Changing a minibinder against a DUF2267 protein

The target is a DUF2267 domain-containing protein from Halobacteriales.

Target sequence: MDDEQFFSDVESRADLDSREEAVAAAEATLGVLGERLGDGADALTDELPANLATAMKNEGDEAAGFSPDEFVDWVREAEREQGASLDVSSARLHVQAVLESLERAVDGEAWNEVRSQLPDEYERLFKAG

Starting binder: SLEEVAREYREKAKGAGPQELHNLRLELSKRKLRHKIKYEKALREAGESASPEEIAELEREKLEGQTILSSAIAWIRAQ

Co-folded model of the target and the binder:
């Protein structure tokens, strides 16, 4: 899946009104995920198009420990800094949509490796509710 | 320092295309996230034993870094 297909899939899943909103949501979510995983994100970045791999890169090498609620809050803030206006409920839906698109974009082995790095409480970001 | 980082990012943004501008803003957003996490952790760990002056210094440092990075992000968005 190339980056255009990825952004289109996100736009559809999140019911977004523009490509710019889909790009912002995708890059924010992948960026925060990269910070959460640290070097553990390498399994994904090797399979992603350059723009998405770049979004997941982080300044520190360490995984930053934060909760799923904090994950969503940081995604919301990053989207707002790209110009979006959204509430936390919308940001949660964006996170879910992007993670679903990501699962489709990478092979199952890379996906399982990423899921194994996250605490069980993160399951609620991958499933509705 | 965060001032030096912000200055470097503003320089990189001059003449940058739309994708590079997006990337520079995202990188600054992630630095802002790490800065906020660092100081919120410091405030929690200091809470019971810290003087009011120590708490105020941590809050000031947290706000200063957030302001520096947010200003750079806003400047780059205007490019």
């Amino acid at each position: 899946m190339d980056d255009e297909q990825f952004f289109s899939d996100v736009e559809s899943r999140a019911d977004l009104d523009s490509r710019e909103e889909a790009v912002a949501a995708a890059e924010a979510t992948l960026g925060v995920l990269g910070e959460r995983l640290g070097d553990g994100a390498d399994a994904l970045t090797d399979e992603l198009p350059a723009n998405l791999a770049t979004a997941m890169k982080n300044e520190g090498d360490e995984a930053a420990g934060f909760s799923p609620d904090e994950f969503v809050d940081w995604v919301r803030e990053a989207e707002r800094e790209q110009g979006a206006s959204l509430d936390v409920s919308s940001a949660r839906l964006h996170v879910q949509a992007v993670l679903e698109s990501l699962e489709r974009a990478v092979d199952g082995e890379a996906w399982n490796e990423v899921r194994s790095q996250l605490p069980d409480e993160y399951e609620r970001l991958f499933k509705a509710g | 320092s965060l001032e030096e980082v912000a200055r470097e990012y503003r320089e990189k943004a001059k003449g940058a295309g739309p994708q590079e501008l997006h990337n520079l803003r995202l990188e600054l957003s992630k630095r802002k996230l790490r800065h906020k996490i660092k100081y919120e952790k410091a405030l929690r760990e200091a809470g019971e034993s810290a003087s009011p002056e120590e708490i105020a210094e941590l809050e000031r440092e947290k706000l200063e870094g957030q302001t520096i990075l947010s200003s750079a992000i806003a400047w780059i968005r205007a490019q």

All structures and binding outcomes here are computed predictions, not measurements.

The first variant puts threonine in place of His22, tyrosine in place of Leu26 and histidine in place of Ile73. On the target, these positions touch Gln82, Glu27 with Ala55, and Glu81, respectively. Predicted affinity decreases sharply from the start, which remains the working design. No reliable binding arrangement emerges, and the three changes cannot be judged separately.

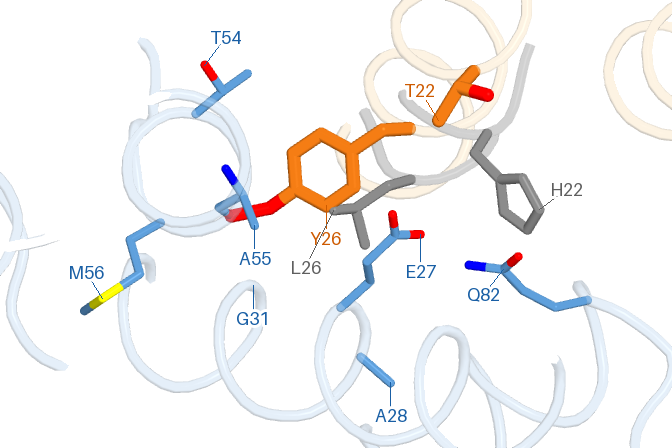
Tyr26 and Thr22 near target Glu27, Ala55 and Gln82, with old side chains gray, new ones orange and target residues blue. Throughout, dashed lines are the polar contacts of just the one model drawn; the text goes by what most predictions agree on, which may be fewer bonds.

Next come isoleucine in place of Leu69, threonine in place of Ser71 and lysine in place of Arg77. Only Arg77 reaches the target, grazing Arg80 through Gly83. The predicted affinity roughly equals the working design's, so the changes are dropped. Binder Lys77 hydrogen-bonds to target Glu81's backbone and Lys36 pairs with target Glu77, perhaps offsetting lost hydrogen bonds to target Gln82.

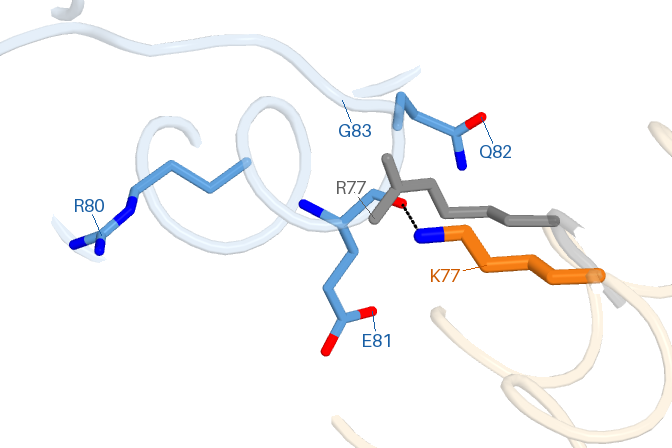
Lysine in place of Arg77, near target Glu81 and Gln82.

Leucine in place of Ile73 alters a residue resting against target Glu81. In a word, the prediction is neutral, and isoleucine stays. Leucine only brushes that glutamate, and new salt bridges elsewhere may balance lost hydrogen bonds to target Gln82.

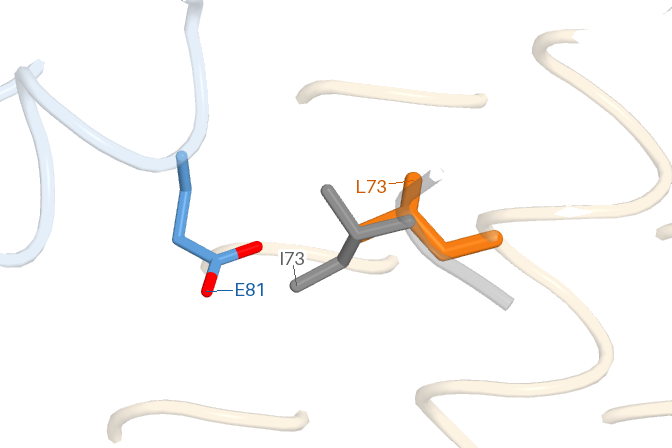
Leucine in place of Ile73, beside target Glu81.

Another variant has phenylalanine in place of Leu26, asparagine in place of His35 and glutamate in place of Ile37. Leu26 touches target Glu27 and Ala55, Ile37 touches target Phe66, and His35 has no lasting contact. Predicted affinity increases, and this becomes the working design. Phe26 keeps the same partners, while Glu37 adds target Ala64. The larger ring may fill its site better, although this variant alone cannot show that.

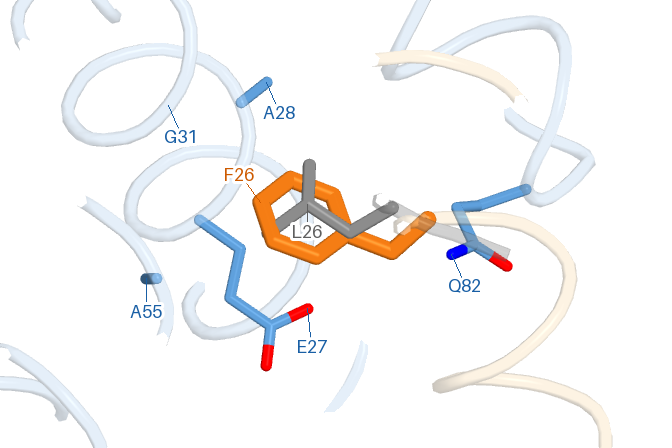
Phenylalanine in place of Leu26, near target Glu27 and Ala55.

Glutamine in place of Ser29 lengthens a side chain that hydrogen-bonds to target Glu81. The predicted affinity trails the working design's by far. The binder finds no dependable placement, possibly because glutamine is too long for this spot.

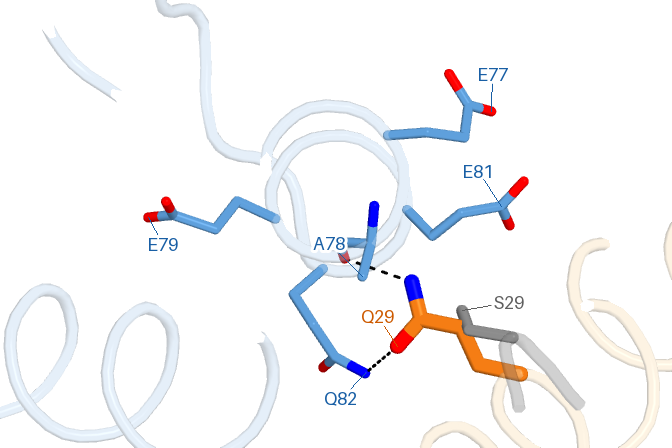
Glutamine in place of Ser29, near target Ala78 and Glu81.

Leucine in place of Phe26, on its own, removes the ring lying against target Glu27 and Ala55. Summed up, the prediction is much worse, and the binder's placement becomes uncertain. This supports a contribution from phenylalanine itself, probably through its broader packing surface.

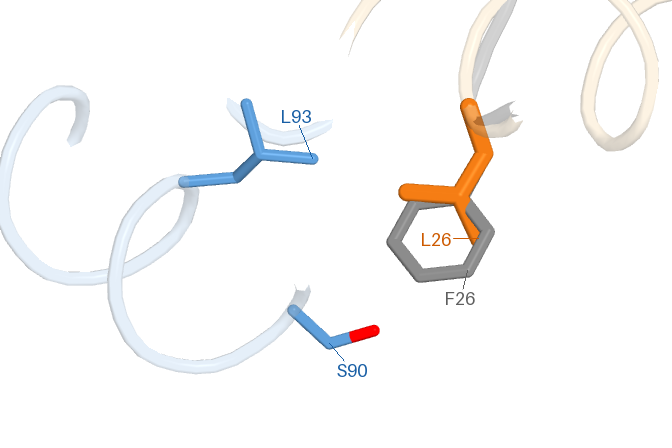
Leucine in place of Phe26, with the earlier binder overlaid on the variant, near target Ser90 and Leu93.

Alanine in place of Leu33 comes with tryptophan in place of Ile73. The leucine nestles among target Val32, Glu35, Phe66 and Trp74, and the isoleucine meets target Glu81. Modelled affinity decreases steeply, with no trustworthy complex. An emptied hydrophobic site or crowding by tryptophan could be responsible.

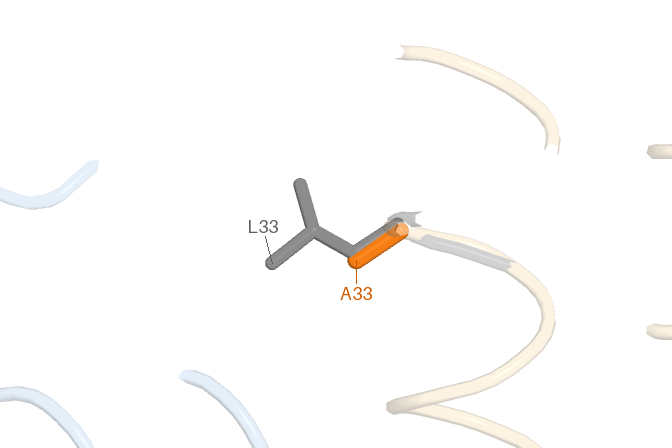
Alanine in place of Leu33, with the earlier binder overlaid on the variant and no target residue drawn.

Now arginine goes in place of Lys36, which touches target Trp74, and isoleucine in place of Glu37, which touches target Ala64 and Phe66. The predicted affinity exceeds the working design's, and both changes are kept. Arg36 adds a salt bridge to target Glu77, while Ile37 lies against target Glu35, Ala64 and Trp74. Either the bridge or the removal of negative charge near an acidic surface may help.

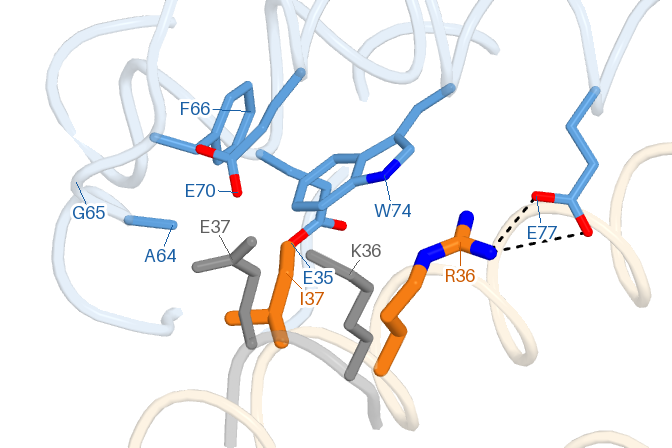
Binder Arg36 and Ile37 near target Glu35, Trp74 and Glu77.

Phenylalanine in place of Lys30 is paired with asparagine in place of Arg34. The lysine hydrogen-bonds to the target backbone at Thr54, Ala55 and Lys57, and the arginine forms salt bridges with target Glu35 and Glu59. In short, the prediction is far worse. The binder shifts, Phe30 settles against target Ala28, Gly31 and Val32, and Asn34 scarcely makes contact. The new packing apparently cannot replace the lost polar bonds.

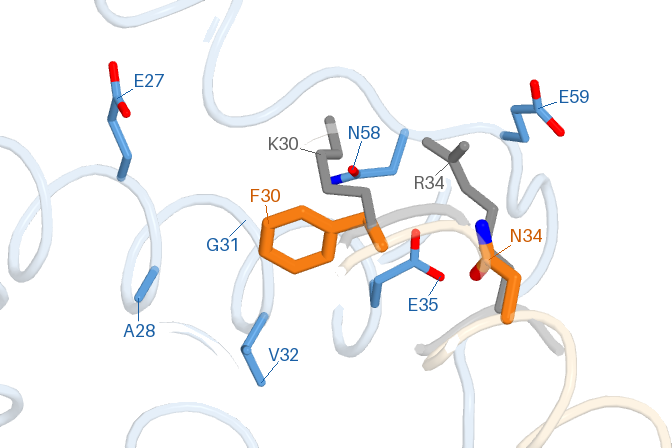
Binder Phe30 and Asn34 near target Val32, Glu35 and Glu59.

The same positions next take glutamate in place of Lys30 and alanine in place of Arg34, alongside tyrosine in place of Arg77, which leans on target Glu81. Predicted affinity decreases greatly, and no credible arrangement appears. Glutamate cannot donate lysine's hydrogen bonds, nor can alanine form salt bridges, so both plausibly contribute.

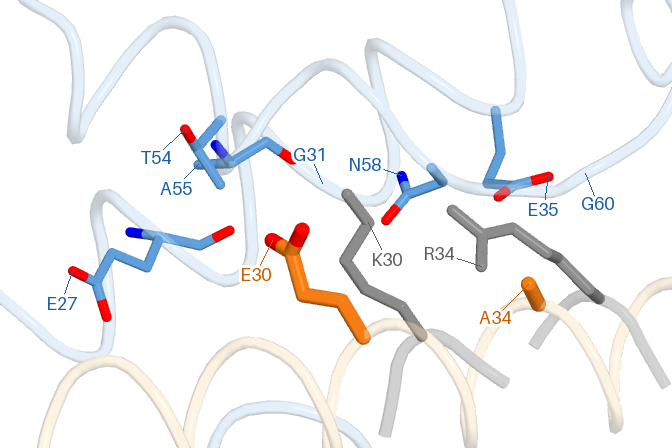
Binder Glu30 and Ala34 near target Glu35, Thr54 and Ala55.

Leucine in place of Arg25 and tryptophan in place of Arg34 change the partners of target Gln82 and of target Glu35 and Glu59, respectively. The expected affinity falls far behind the working design's. The complex is unresolved, perhaps because this acidic surface needs the positive charges.

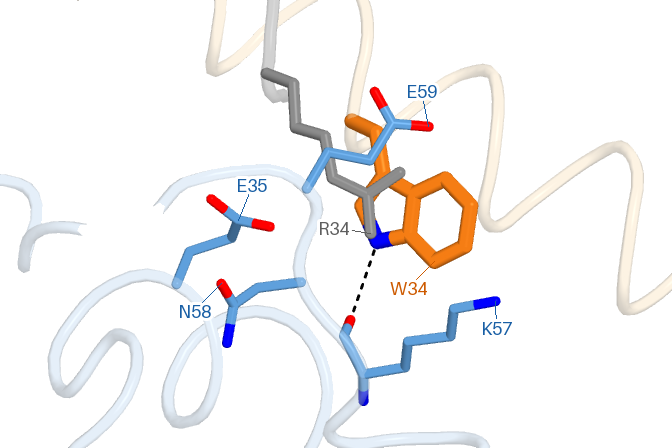
Tryptophan in place of Arg34, near target Glu35 and Glu59.

Leucine in place of Phe26, beside target Glu27 and Ala55, now accompanies lysine in place of Arg36, beside target Trp74 and Glu77. Put briefly, the prediction is much worse. Both positions keep their packing partners, but the bridge from position 36 disappears and binder His22 releases target Gln82. The smaller leucine may seat that end of the helix less well.

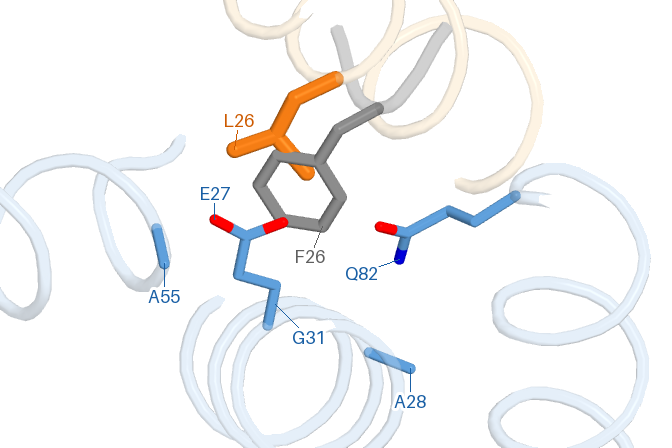
Leucine in place of Phe26, near target Glu27, Ala55 and Gln82.

Arginine in place of Ile73 and asparagine in place of Arg77 alter two third-helix residues touching target Glu81. Computed affinity decreases sharply. Arg73 gains a salt bridge to that glutamate, but Asn77 loses contact, and binder His22 and Arg25 lose their hydrogen bonds to target Gln82. The losses seem to outweigh the bridge.

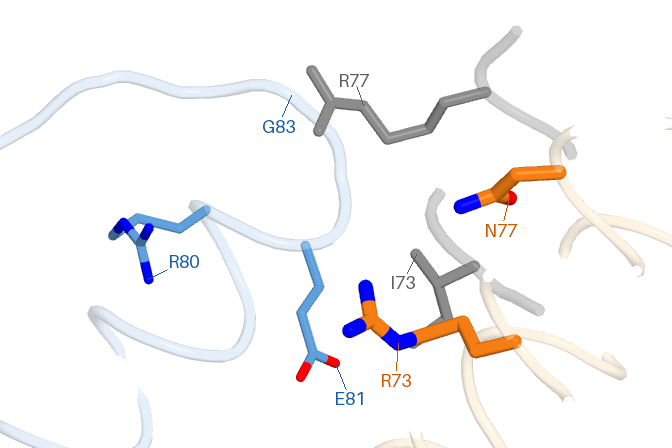
Binder Arg73 and Asn77 near target Arg80 and Glu81.

The next variant has aspartate in place of both His22 and Lys30, and tryptophan in place of Arg36. The old residues engage target Glu27 and Gln82, the backbone around target Ala55, and target Trp74 and Glu77. Its predicted affinity trails the working design's badly. No settled placement is found, conceivably because the target's glutamates repel the aspartates.

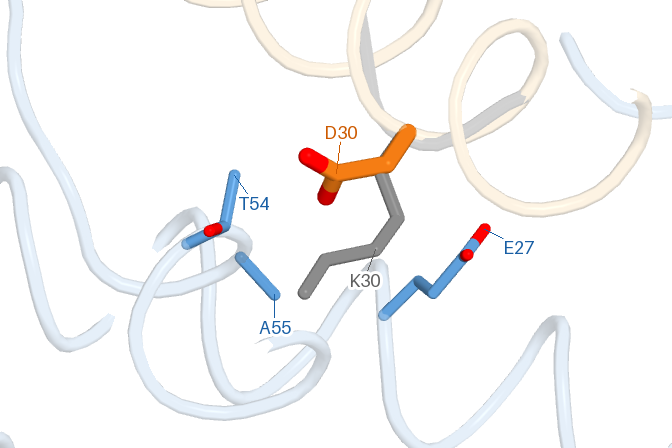
Aspartate in place of Lys30, with the earlier binder overlaid on the variant, near target Glu27, Thr54 and Ala55.

Valine in place of Phe26 and lysine in place of Arg36 revisit the contacts with target Ala55 and Trp74, joined by alanine in place of Ser70, which has no steady partner. The predicted verdict is far worse. Val26 hardly reaches the target and binder His22 loses target Gln82. Since Lys36 keeps the bridge to target Glu77, the short valine is the likelier cause.

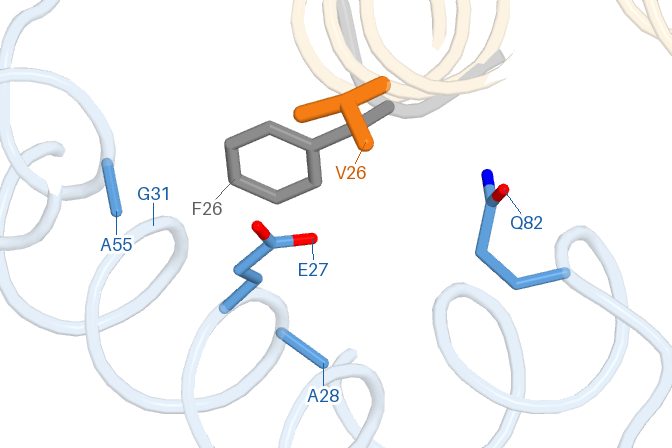
Valine in place of Phe26, near target Glu27 and Gln82.

Serine in place of Arg25 and tyrosine in place of Lys30 replace hydrogen-bond donors to target Gln82 and the target backbone. Predicted affinity decreases greatly. There is no reliable complex to inspect, but losing two long, positive side chains is a plausible reason.

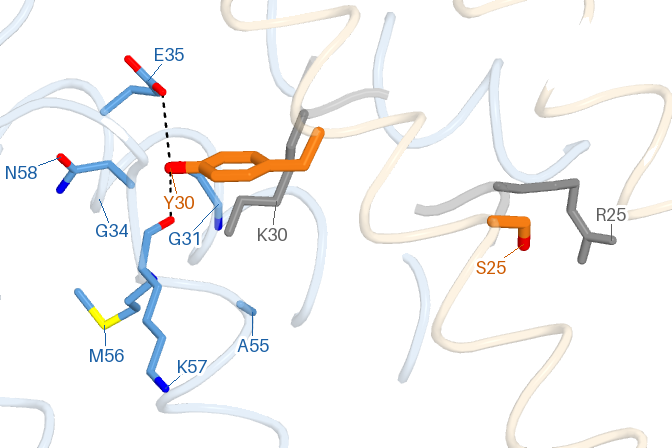
Binder Tyr30 and Ser25, with target Glu35, Ala55 and Lys57.

Histidine in place of Arg36 changes only the residue that lies on target Trp74 and pairs with target Glu77. The predicted affinity exceeds the working design's, and histidine is carried forward. It keeps the tryptophan contact without the salt bridge, so that bridge appears dispensable. Its compact ring may suit tryptophan, and binder Glu40 no longer sits close to target Glu70, which may ease repulsion.

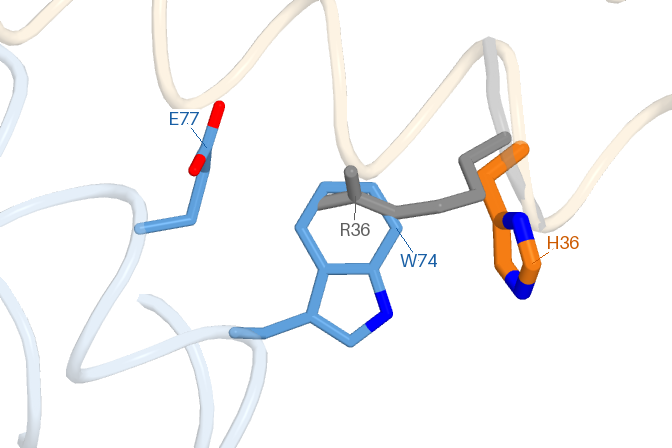
Histidine in place of Arg36, near target Trp74 and Glu77.

Leucine in place of Phe26 is combined with serine in place of Glu40 and glutamate in place of Leu63. Only Phe26 has steady partners, target Glu27 and Ala55. In a word, the prediction is worse. Leu26 loses target Ala55, and binder Arg34 loses its bond to target Lys57's backbone. Reduced packing at position 26 is again a likely contributor.

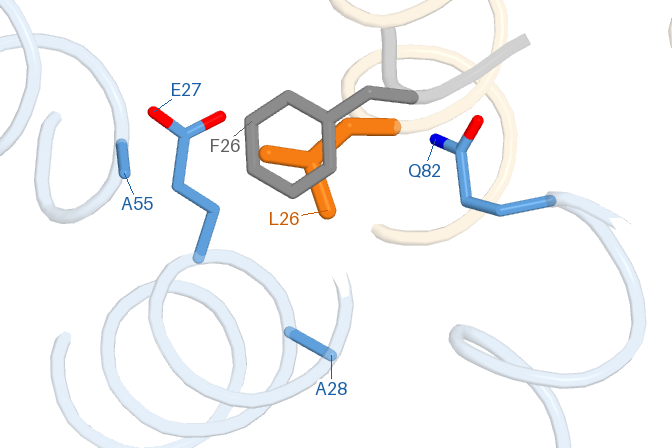
Leucine in place of Phe26, near target Glu27 and Ala55.

The best design, predicted to bind far better than the start, carries phenylalanine in place of Leu26, asparagine in place of His35 and histidine in place of Lys36.

Final sequence: SLEEVAREYREKAKGAGPQELHNLRFELSKRKLRNHIKYEKALREAGESASPEEIAELEREKLEGQTILSSAIAWIRAQ

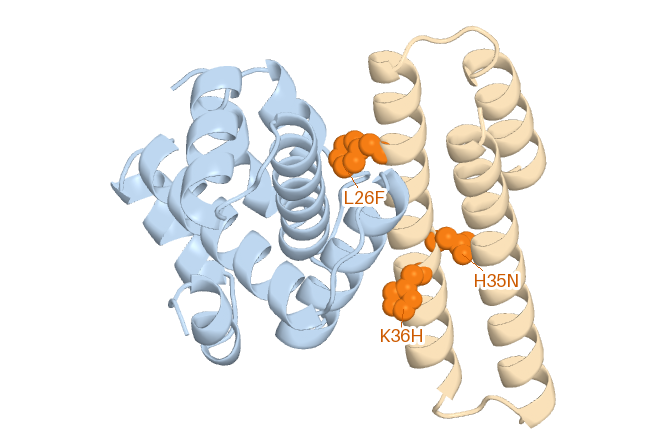
The final complex, target pale blue and binder pale orange, with side chains that differ from the start as orange spheres.

The predictions favor a binder whose second helix combines close packing with positive charge. For packing, they favor phenylalanine at 26 against target Glu27 and Ala55, and histidine at 36 against target Trp74. Single changes support both, as well as a small serine at 29 bonding to target Glu81. The best model also uses hydrophobic Leu33 and Ile37, while Asn35 has no demonstrated role and position 73 accepts isoleucine or leucine.

Around this core, the predictions favor keeping binder His22 and Arg25 on target Gln82, Lys30 on the target backbone, and Arg34 on target Glu35 and Glu59, although these are only ever changed in combinations. Binder Lys32, never varied, bridges target Glu77 and Glu81. The predictions disfavor smaller aliphatic residues at 26, a longer side chain at 29, and variants that trade the positive residues at 25, 30 and 34 for neutral or acidic ones.